Fitting an antibody to a MarR family transcriptional regulator

How can one set of antibody loops satisfy both greasy helical surfaces and a scatter of charged side chains? This site on a bacterial MarR family transcriptional regulator offers both, with a polar loop alongside. Burying nonpolar surface generally helps binding, while burying a polar group costs energy unless it finds a partner.

The target sequence is MREHIGPTPTPALCARFHRASELIGRRWTGAIIFVLLKSRCRFATLRDAIPDITDRMLCERLQELEQEGIVDRTVVPETPVRVEYALTRKGRALAAAVDAIVEWAHKWVEVDAPAAQPAKTRRLRRRA

The starting antibody Fv is VH: EVQLQQSGPELVKPGASVKVSCKASGYDLTDHDSYWVKQNHGESLEWIAYIFQDYEEIFYNQKFQGKATVTLDKSSSTAFMHLNSLTSEDSAVYYCARLEDLSLFWGQGTLVTVSA VL: QAVVTQESALTTSPGETVTLTCRSSTGAVTFFNSINWVQEKPDHLFSGLIGVIKIKPPGVPARFSGSLTGDKAVLTITGAQTEDEAIYFCALMLLYTVVFGGGTKLTVL

Predicted starting complex, target first:
Amino acid sequence: MREHIGPTPTPALCARFHRASELIGRRWTGAIIFVLLKSRCRFATLRDAIPDITDRMLCERLQELEQEGIVDRTVVPETPVRVEYALTRKGRALAAAVDAIVEWAHKWVEVDAPAAQPAKTRRLRRRA
Amino acid sequence: EVQLQQSGPELVKPGASVKVSCKASGYDLTDHDSYWVKQNHGESLEWIAYIFQDYEEIFYNQKFQGKATVTLDKSSSTAFMHLNSLTSEDSAVYYCARLEDLSLFWGQGTLVTVSA
Amino acid sequence: QAVVTQESALTTSPGETVTLTCRSSTGAVTFFNSINWVQEKPDHLFSGLIGVIKIKPPGVPARFSGSLTGDKAVLTITGAQTEDEAIYFCALMLLYTVVFGGGTKLTVL
Repeated sequence: MREHIGPTPTPALCARFHRASELIGRRWTGAIIFVLLKSRCRFATLRDAIPDITDRMLCERLQELEQEGIVDRTVVPETPVRVEYALTRKGRALAAAVDAIVEWAHKWVEVDAPAAQPAKTRRLRRRA
Repeated sequence: EVQLQQSGPELVKPGASVKVSCKASGYDLTDHDSYWVKQNHGESLEWIAYIFQDYEEIFYNQKFQGKATVTLDKSSSTAFMHLNSLTSEDSAVYYCARLEDLSLFWGQGTLVTVSA
Repeated sequence: QAVVTQESALTTSPGETVTLTCRSSTGAVTFFNSINWVQEKPDHLFSGLIGVIKIKPPGVPARFSGSLTGDKAVLTITGAQTEDEAIYFCALMLLYTVVFGGGTKLTVL
């Protein structure tokens, strides 16, 4: 039982927020959605556009997103047959949220510089 | 392969309107982000409009709000751009472009000349 | 708001390697604020060369490559050819907009 006094958000609203946060917070999920917001893509194009993702991880994340109704896998009848991934209407509804996270990360999240310095403890730039 | 075919050149008088078409072959335009771009006399490029996939949401460069209107005809895979109240500053080559598999595909351009 | 800056002109010779650069006023170019490279050949013939920093569509010659160097996007033409004489634009692709650089006129003598 949660400690509660007075009006609070409904449990269904809190559960929905937690589920959404956990879904989009999984490693690689945000990057995949961001790329697909730009255009539908073939698997190889997605892999090449997302730094450091492996085939196994991309396949796993795409299957999860398909099961959640966020991504569609489409077979285009061409010669040879082409398979593409695209966001569904549900997936595209995440556009504003993903964009806000990207903008916030660009401004506030610091990452280690590659190859230029020894490994160090990460720190955030511009603390609130 | 995606091909974007634009309507032909237009010669119009100041104050008139023009409608430029952009037809995609083999694919539904609503499945890809699309752009309209103006190439000015000095060869500089300005985006006019960005068409976000399935929602038919259209985002206009503030410079072109009220000047340009984009519409989509899904059944014919044809986009249209209407330019109103033309002046000599609107004389340019206008392009449609489409982002597919993270690559830009361009139409051949439509020359619009505004002359008295 | 964002300003995209490119060299205005470069001259090279057939067989030489030439690099074109592209920088954004909003800071370092990253995967999420990625640059696309576009070639304009004479008679207003536009084609996409490089997407999202380094992605090459089918049909783009092997001599073209894209990369990040420091805080800017780089287009490299390894072994330039006379048909590479063109204007090269970089485009900063944002979620709902695109910002073009002024273009680099490449002359191949």

Antibody residues are marked HC (heavy chain) or LC (light chain), and unmarked residues belong to the target. Numbering is sequential along each chain. Every structure, gain, loss and tie here is a computed estimate, not a measurement. Each candidate is compared with the parent sequence, the best design up to that point.

What does HC Tyr55 to Leu do? This CDR-H2 tyrosine packs against Arg92 and hydrogen bonds to the backbone of Ala93. Predicted affinity holds steady, and the parent sequence stays. Leucine leans on Arg89 instead, so the tyrosine's contacts appear replaceable.

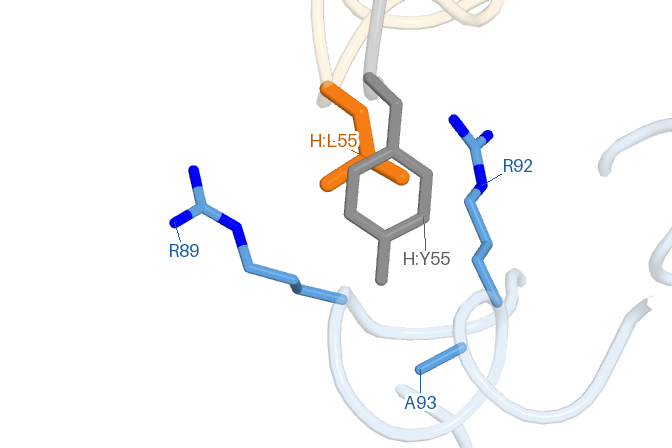
HC Tyr55 to Leu near Arg89, Arg92 and Ala93, with the old side chain gray, the new one orange and target residues blue. Only one of the repeated predictions is pictured each time, with dashes for its possible hydrogen bonds; the description keeps to bonds found in a majority of the models.

How does HC Leu102 to Asp fare? This CDR-H3 leucine rests against Val35, Cys41 and Thr45, and its backbone hydrogen bonds to Ser39. Predicted affinity falls sharply, and the candidate is dropped. The model finds no reliable binding arrangement, probably because a carboxylate is costly to bury in this largely nonpolar niche.

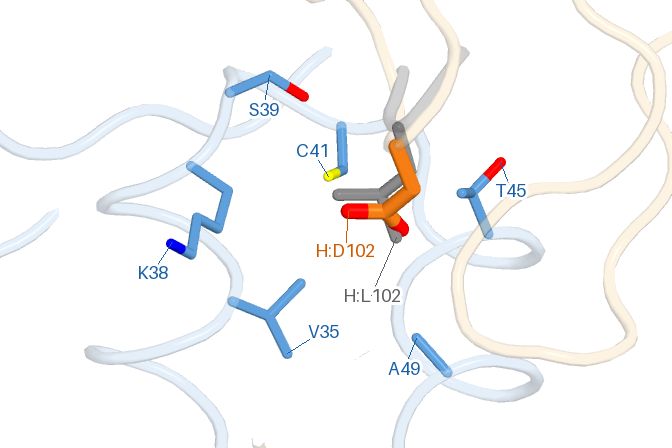
HC Leu102 to Asp, overlaid on the parent pose beside Val35, Ser39, Cys41 and Thr45.

What about HC Tyr55 to Ile, again replacing the ring that lies on Arg92? Predicted affinity increases, and this becomes the parent sequence. Isoleucine makes no lasting target contact, though LC Phe31 now reaches Ala31. Since leucine brought no gain, isoleucine's branching may matter indirectly, through loop shape.

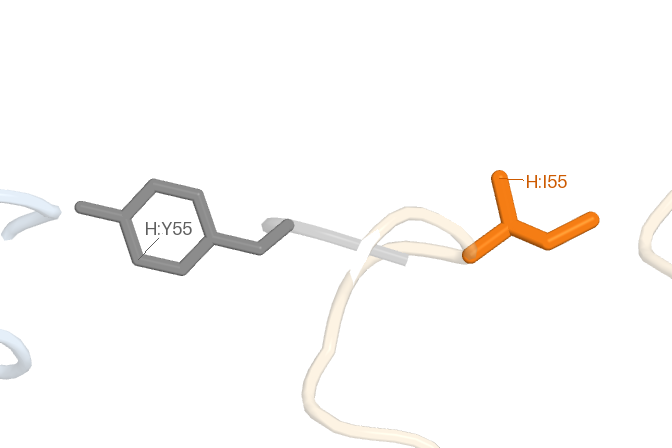
HC Tyr55 to Ile, with the old binder overlaid on the new pose and no target residue close enough to draw.

What follows from HC Phe52 to Trp, enlarging a CDR-H2 ring that packs against Arg92? Predicted affinity is essentially unchanged, so the mutation is left behind. Tryptophan keeps that contact, but HC Gln53 leaves Arg92 and the HC Asp101 backbone loses its bond to Ser39. Either aromatic seems to serve.

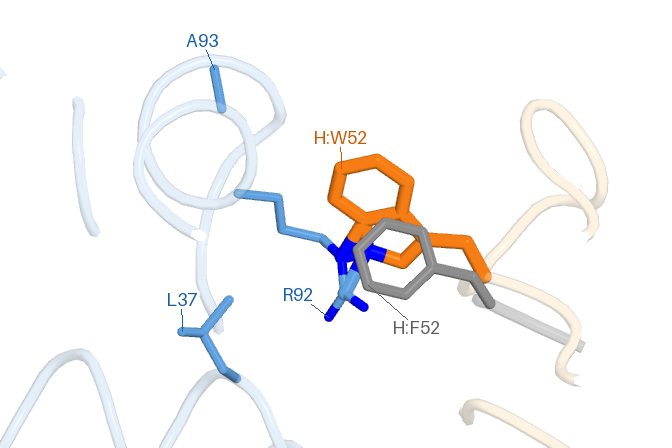
HC Phe52 to Trp beside Leu37, Arg92 and Ala93.

How do HC Tyr50 to Ala, HC Asp101 to Asn and HC Leu102 to Gln act together? The tyrosine grazes Leu37 and Arg92, and the leucine fills the niche by Val35. The aspartate hydrogen bonds to Ser39, Arg40, Arg42 and Thr45, and forms a salt bridge with Arg42. This candidate is far less likely to bind, by the model, and is discarded. No dependable pose emerges. A polar replacement for the leucine is again suspect, but the effects cannot be separated.

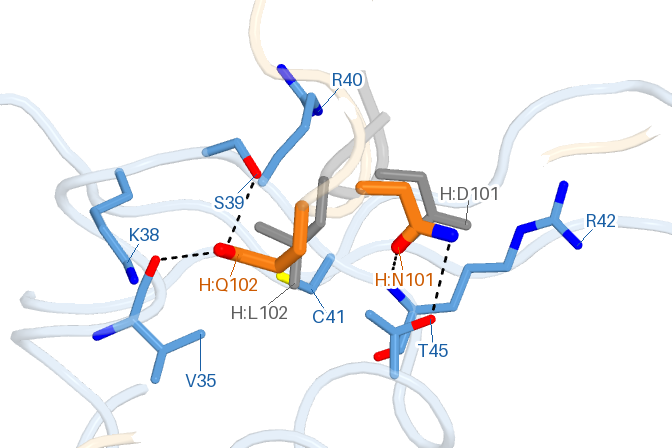
HC Asp101 to Asn and HC Leu102 to Gln near Val35, Thr45 and the Ser39 to Arg42 loop.

What happens with HC Asp101 to Phe alone, at that cluster of hydrogen bonds? The mutation is computed to be strongly unfavorable and is not kept. The model cannot place the antibody with confidence. A bulky ring presumably crowds the target loop, and it cannot replace the side-chain hydrogen bonds.

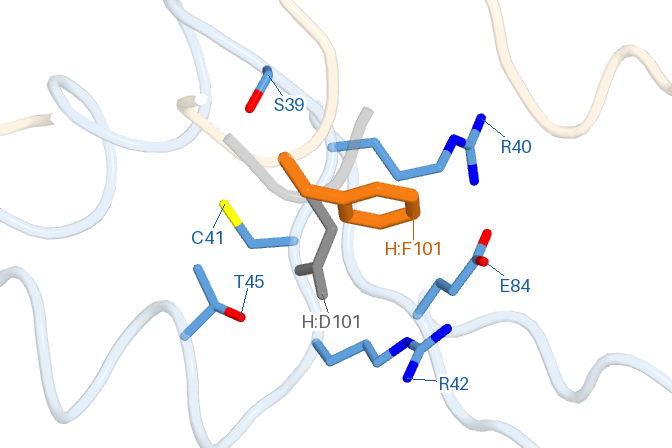
HC Asp101 to Phe among Ser39, Arg40, Cys41, Arg42 and Thr45.

What comes of HC Gln53 to Glu, HC Leu99 to Val and LC Val52 to Met? The original residues touch, respectively, Arg92, the Lys38 and Ser39 pair, and, faintly, Lys38 and Ala49. The combination is computed to be neutral, leaving the parent sequence in place. Glutamate loses Arg92 despite its complementary charge, valine keeps only Ser39, and methionine reaches Phe34 and Val35. Gains and losses may cancel.

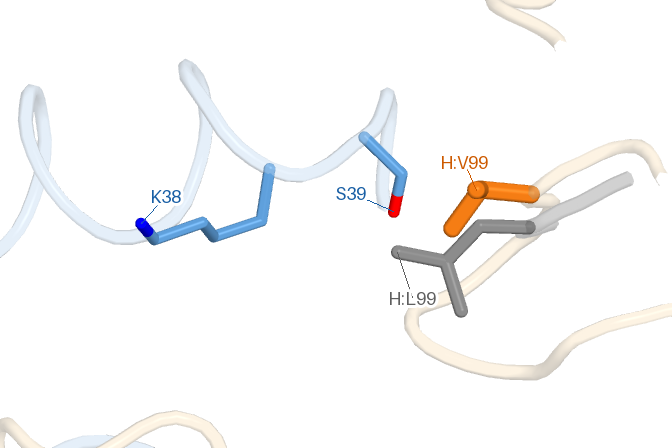
HC Leu99 to Val beside Lys38 and Ser39.

What is the effect of HC Leu29 to Ser, at a CDR-H1 position with no stable target contact? Predicted affinity rises, making this the parent sequence. Serine also stays off the target, but HC Phe52 gains Ala95 and HC Asp54 forms a salt bridge with Arg92, while HC Gln53 loses that arginine. The smaller residue may let neighboring CDR-H2 settle differently.

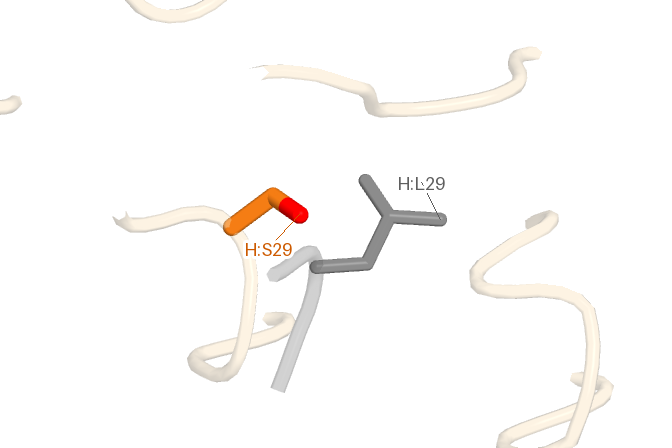
HC Leu29 to Ser, with no target residue near enough to show.

How does HC Ile55 to Phe compare, given that isoleucine has no steady partner? This candidate is expected to be a weaker binder, so isoleucine stays. Phenylalanine finds no partner either. The pose shifts, separating HC Phe52 from Ala95 and HC Asp54 from Arg92. Both rings tried here trail isoleucine, perhaps through their effect on the loop.

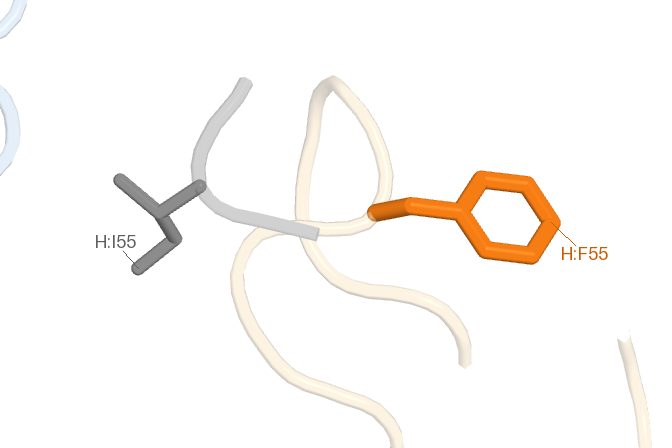
HC Ile55 to Phe, with the old binder overlaid on the new pose and no target residue within drawing range.

What results from HC Tyr27 to Asn, HC Asp101 to Lys and LC Phe32 to Trp? The tyrosine lies on Val76 and Pro77, the aspartate grips the loop around Arg42, and the phenylalanine meets Phe34 and Val102. Predicted affinity decreases steeply, and none is retained. In a shifted pose, tryptophan adds Gly30 and Ala31, but asparagine loses contact and lysine only brushes Ser39. A positive charge near Arg40 and Arg42 is a plausible, though unisolated, cause.

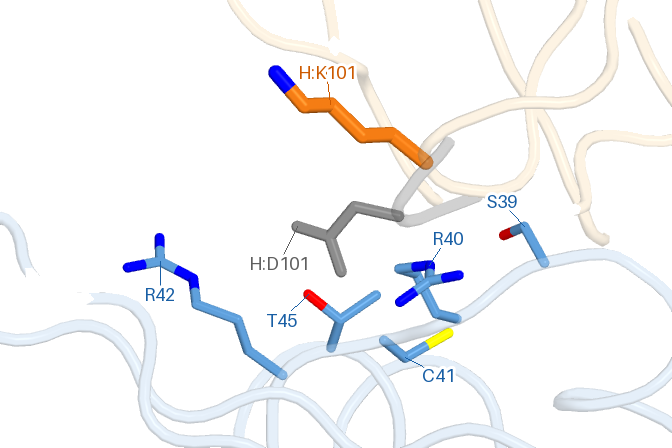
HC Asp101 to Lys near Ser39, Arg40, Arg42 and Thr45.

What does LC Tyr96 to Trp change, where a CDR-L3 ring just skims Ala95 and Ala96? Predicted affinity stays level, and tyrosine remains. Tryptophan packs against Ala95 and Asp99, and LC Ile55 gains Thr45, yet this added contact brings no evident benefit.

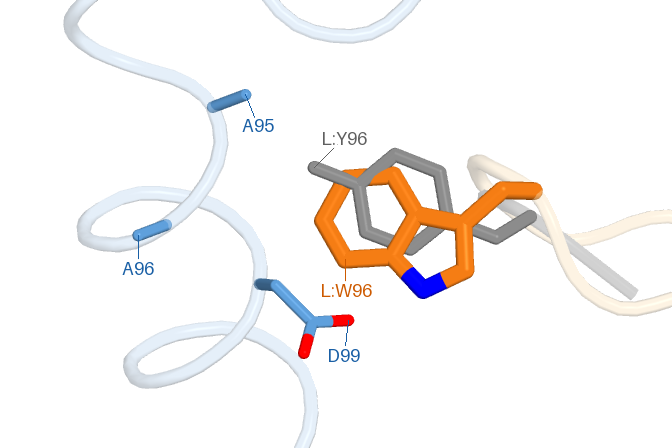
LC Tyr96 to Trp beside Ala95, Ala96 and Asp99.

How about HC Tyr27 to Arg, HC Asp101 to Asn and LC Ile55 to Pro? These replace the ring on Val76 and Pro77, the charged partner of Arg42, and a side chain resting on Asp48 and Ala49. The set is computed to be unfavorable and is passed over. The pose moves. Arginine pairs with Glu78 but approaches the like charges of Arg42 and Arg82, and proline touches only Thr45. Asparagine keeps the hydrogen bonds without the salt bridge. Any of the three could contribute.

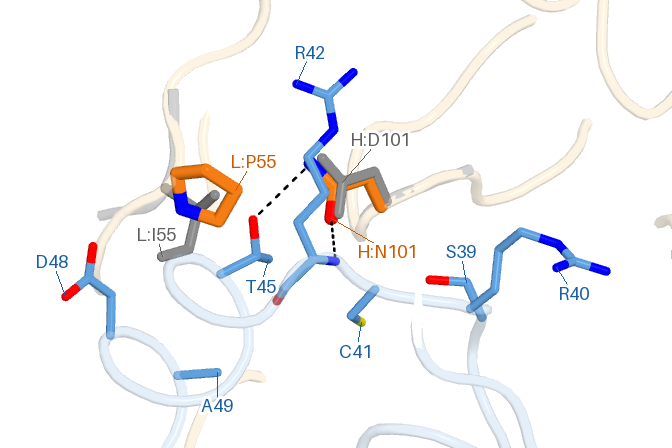
HC Asp101 to Asn and LC Ile55 to Pro near Arg42, Thr45, Asp48 and Ala49.

Where does HC Phe52 to Ser lead, now that the ring touches both Arg92 and Ala95? Predicted affinity falls, so phenylalanine stays. Serine holds neither contact, and LC Leu95 loses Phe34. Together with the tryptophan result, this suggests that the position needs a broad surface against the arginine.

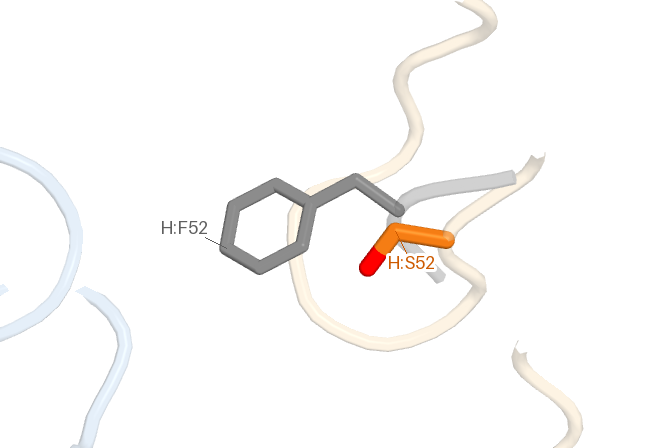
HC Phe52 to Ser, with the old binder overlaid on the new pose and no target residue close enough to appear.

What does LC Pro58 to Leu do, at a CDR-L2 position in glancing contact with Arg42? The computed effect is negligible, and the parent sequence stands. Leucine packs against the arginine, but this probably peripheral contact seems to add little.

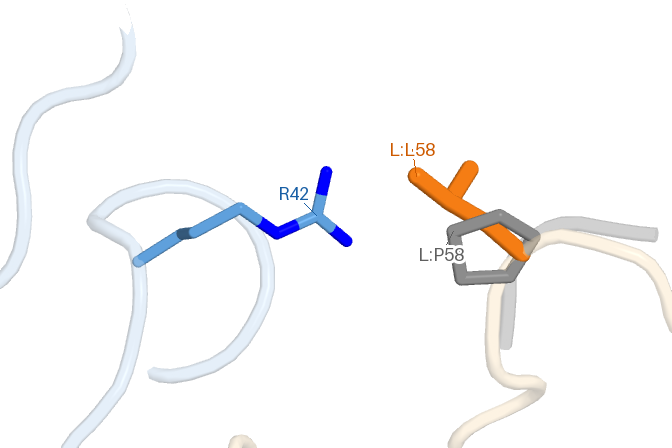
LC Pro58 to Leu next to Arg42.

How does HC Asp101 to Thr behave in the network spanning Ser39 to Thr45? The candidate is expected to be a much weaker binder and is set aside. Threonine retains only a faint touch on Ser39, and HC Tyr27 loses Val76. Polarity alone seems insufficient, as this short, branched side chain may lack the necessary reach.

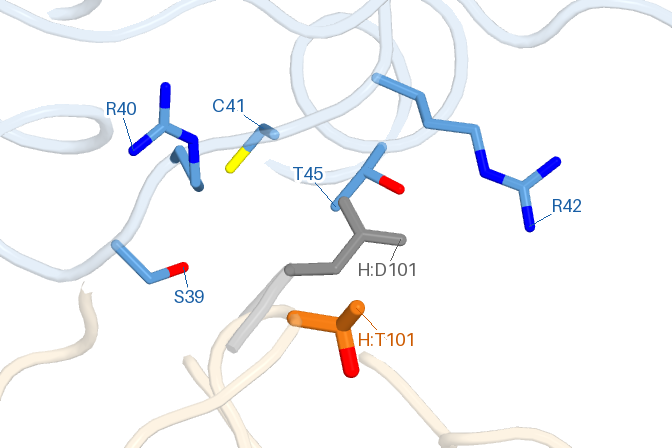
HC Asp101 to Thr beside Ser39, Arg40, Arg42 and Thr45.

What happens with HC Leu99 to Met, HC Asp101 to Gln and LC Ile53 to Phe? The leucine packs on Lys38, the aspartate bonds to the target loop and Thr45, and the CDR-L2 isoleucine has no regular contact. Predicted affinity increases, and all three are carried forward. Methionine only grazes Lys38 and Ser39. Glutamine hydrogen bonds to Thr45 and the backbone of Arg40 and Arg42, while phenylalanine covers Phe34, Val35, Lys38 and Ala49. LC Thr30 gains a hydrogen bond to His106, although HC Asp54 loses Arg92 and HC Phe52 loses Ala95. New nonpolar packing with preserved hydrogen bonding could explain the gain, but no mutation can be credited alone.

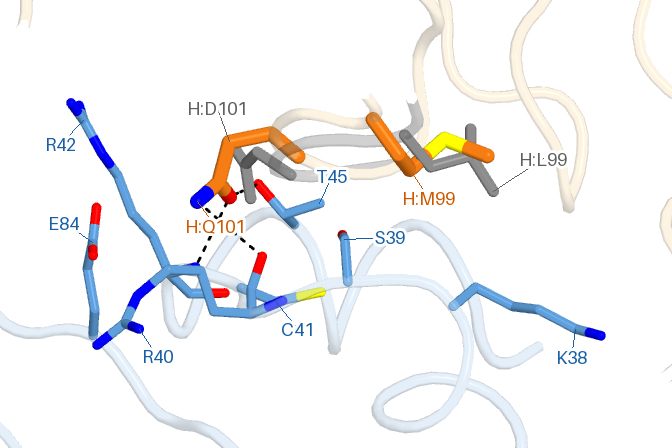
HC Asp101 to Gln and HC Leu99 to Met near Lys38, Ser39, Arg40, Arg42 and Thr45.

This last candidate is the best overall, with a confidently modelled interface and far higher predicted affinity than the start. It carries HC Leu29 to Ser, HC Tyr55 to Ile, HC Leu99 to Met, HC Asp101 to Gln and LC Ile53 to Phe.

Its sequence is VH: EVQLQQSGPELVKPGASVKVSCKASGYDSTDHDSYWVKQNHGESLEWIAYIFQDIEEIFYNQKFQGKATVTLDKSSSTAFMHLNSLTSEDSAVYYCARMEQLSLFWGQGTLVTVSA VL: QAVVTQESALTTSPGETVTLTCRSSTGAVTFFNSINWVQEKPDHLFSGLIGVFKIKPPGVPARFSGSLTGDKAVLTITGAQTEDEAIYFCALMLLYTVVFGGGTKLTVL

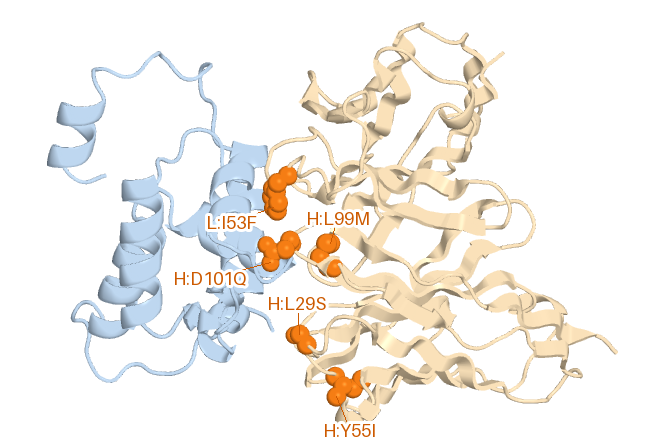
The whole final complex, with the target pale blue, the binder pale orange and side chains that differ from the start as orange spheres.

What does this target want? The predictions favor a CDR-H3 that pairs nonpolar HC Leu102, against Val35 and Cys41, with Asp or Gln at HC 101, bonding to Thr45 and the target loop's backbone. The Arg42 salt bridge appears dispensable in the final combination. They also favor an aromatic at HC 52 against Arg92, and Ile at HC 55 and Ser at HC 29, apparently for indirect reasons. In the best model, LC Phe31, LC Phe32 and LC Phe53 cover the nonpolar surface around Ala31, Phe34, Val35 and Ile50, while HC Asp33 and HC Glu56 pair with Arg92 and Arg89.

The predictions disfavor polar residues at HC 102, Phe, Thr and probably Lys at HC 101, a small side chain at HC 52, and Phe at HC 55. Extra contact alone, as at LC 58 or LC 96, brings no computed gain.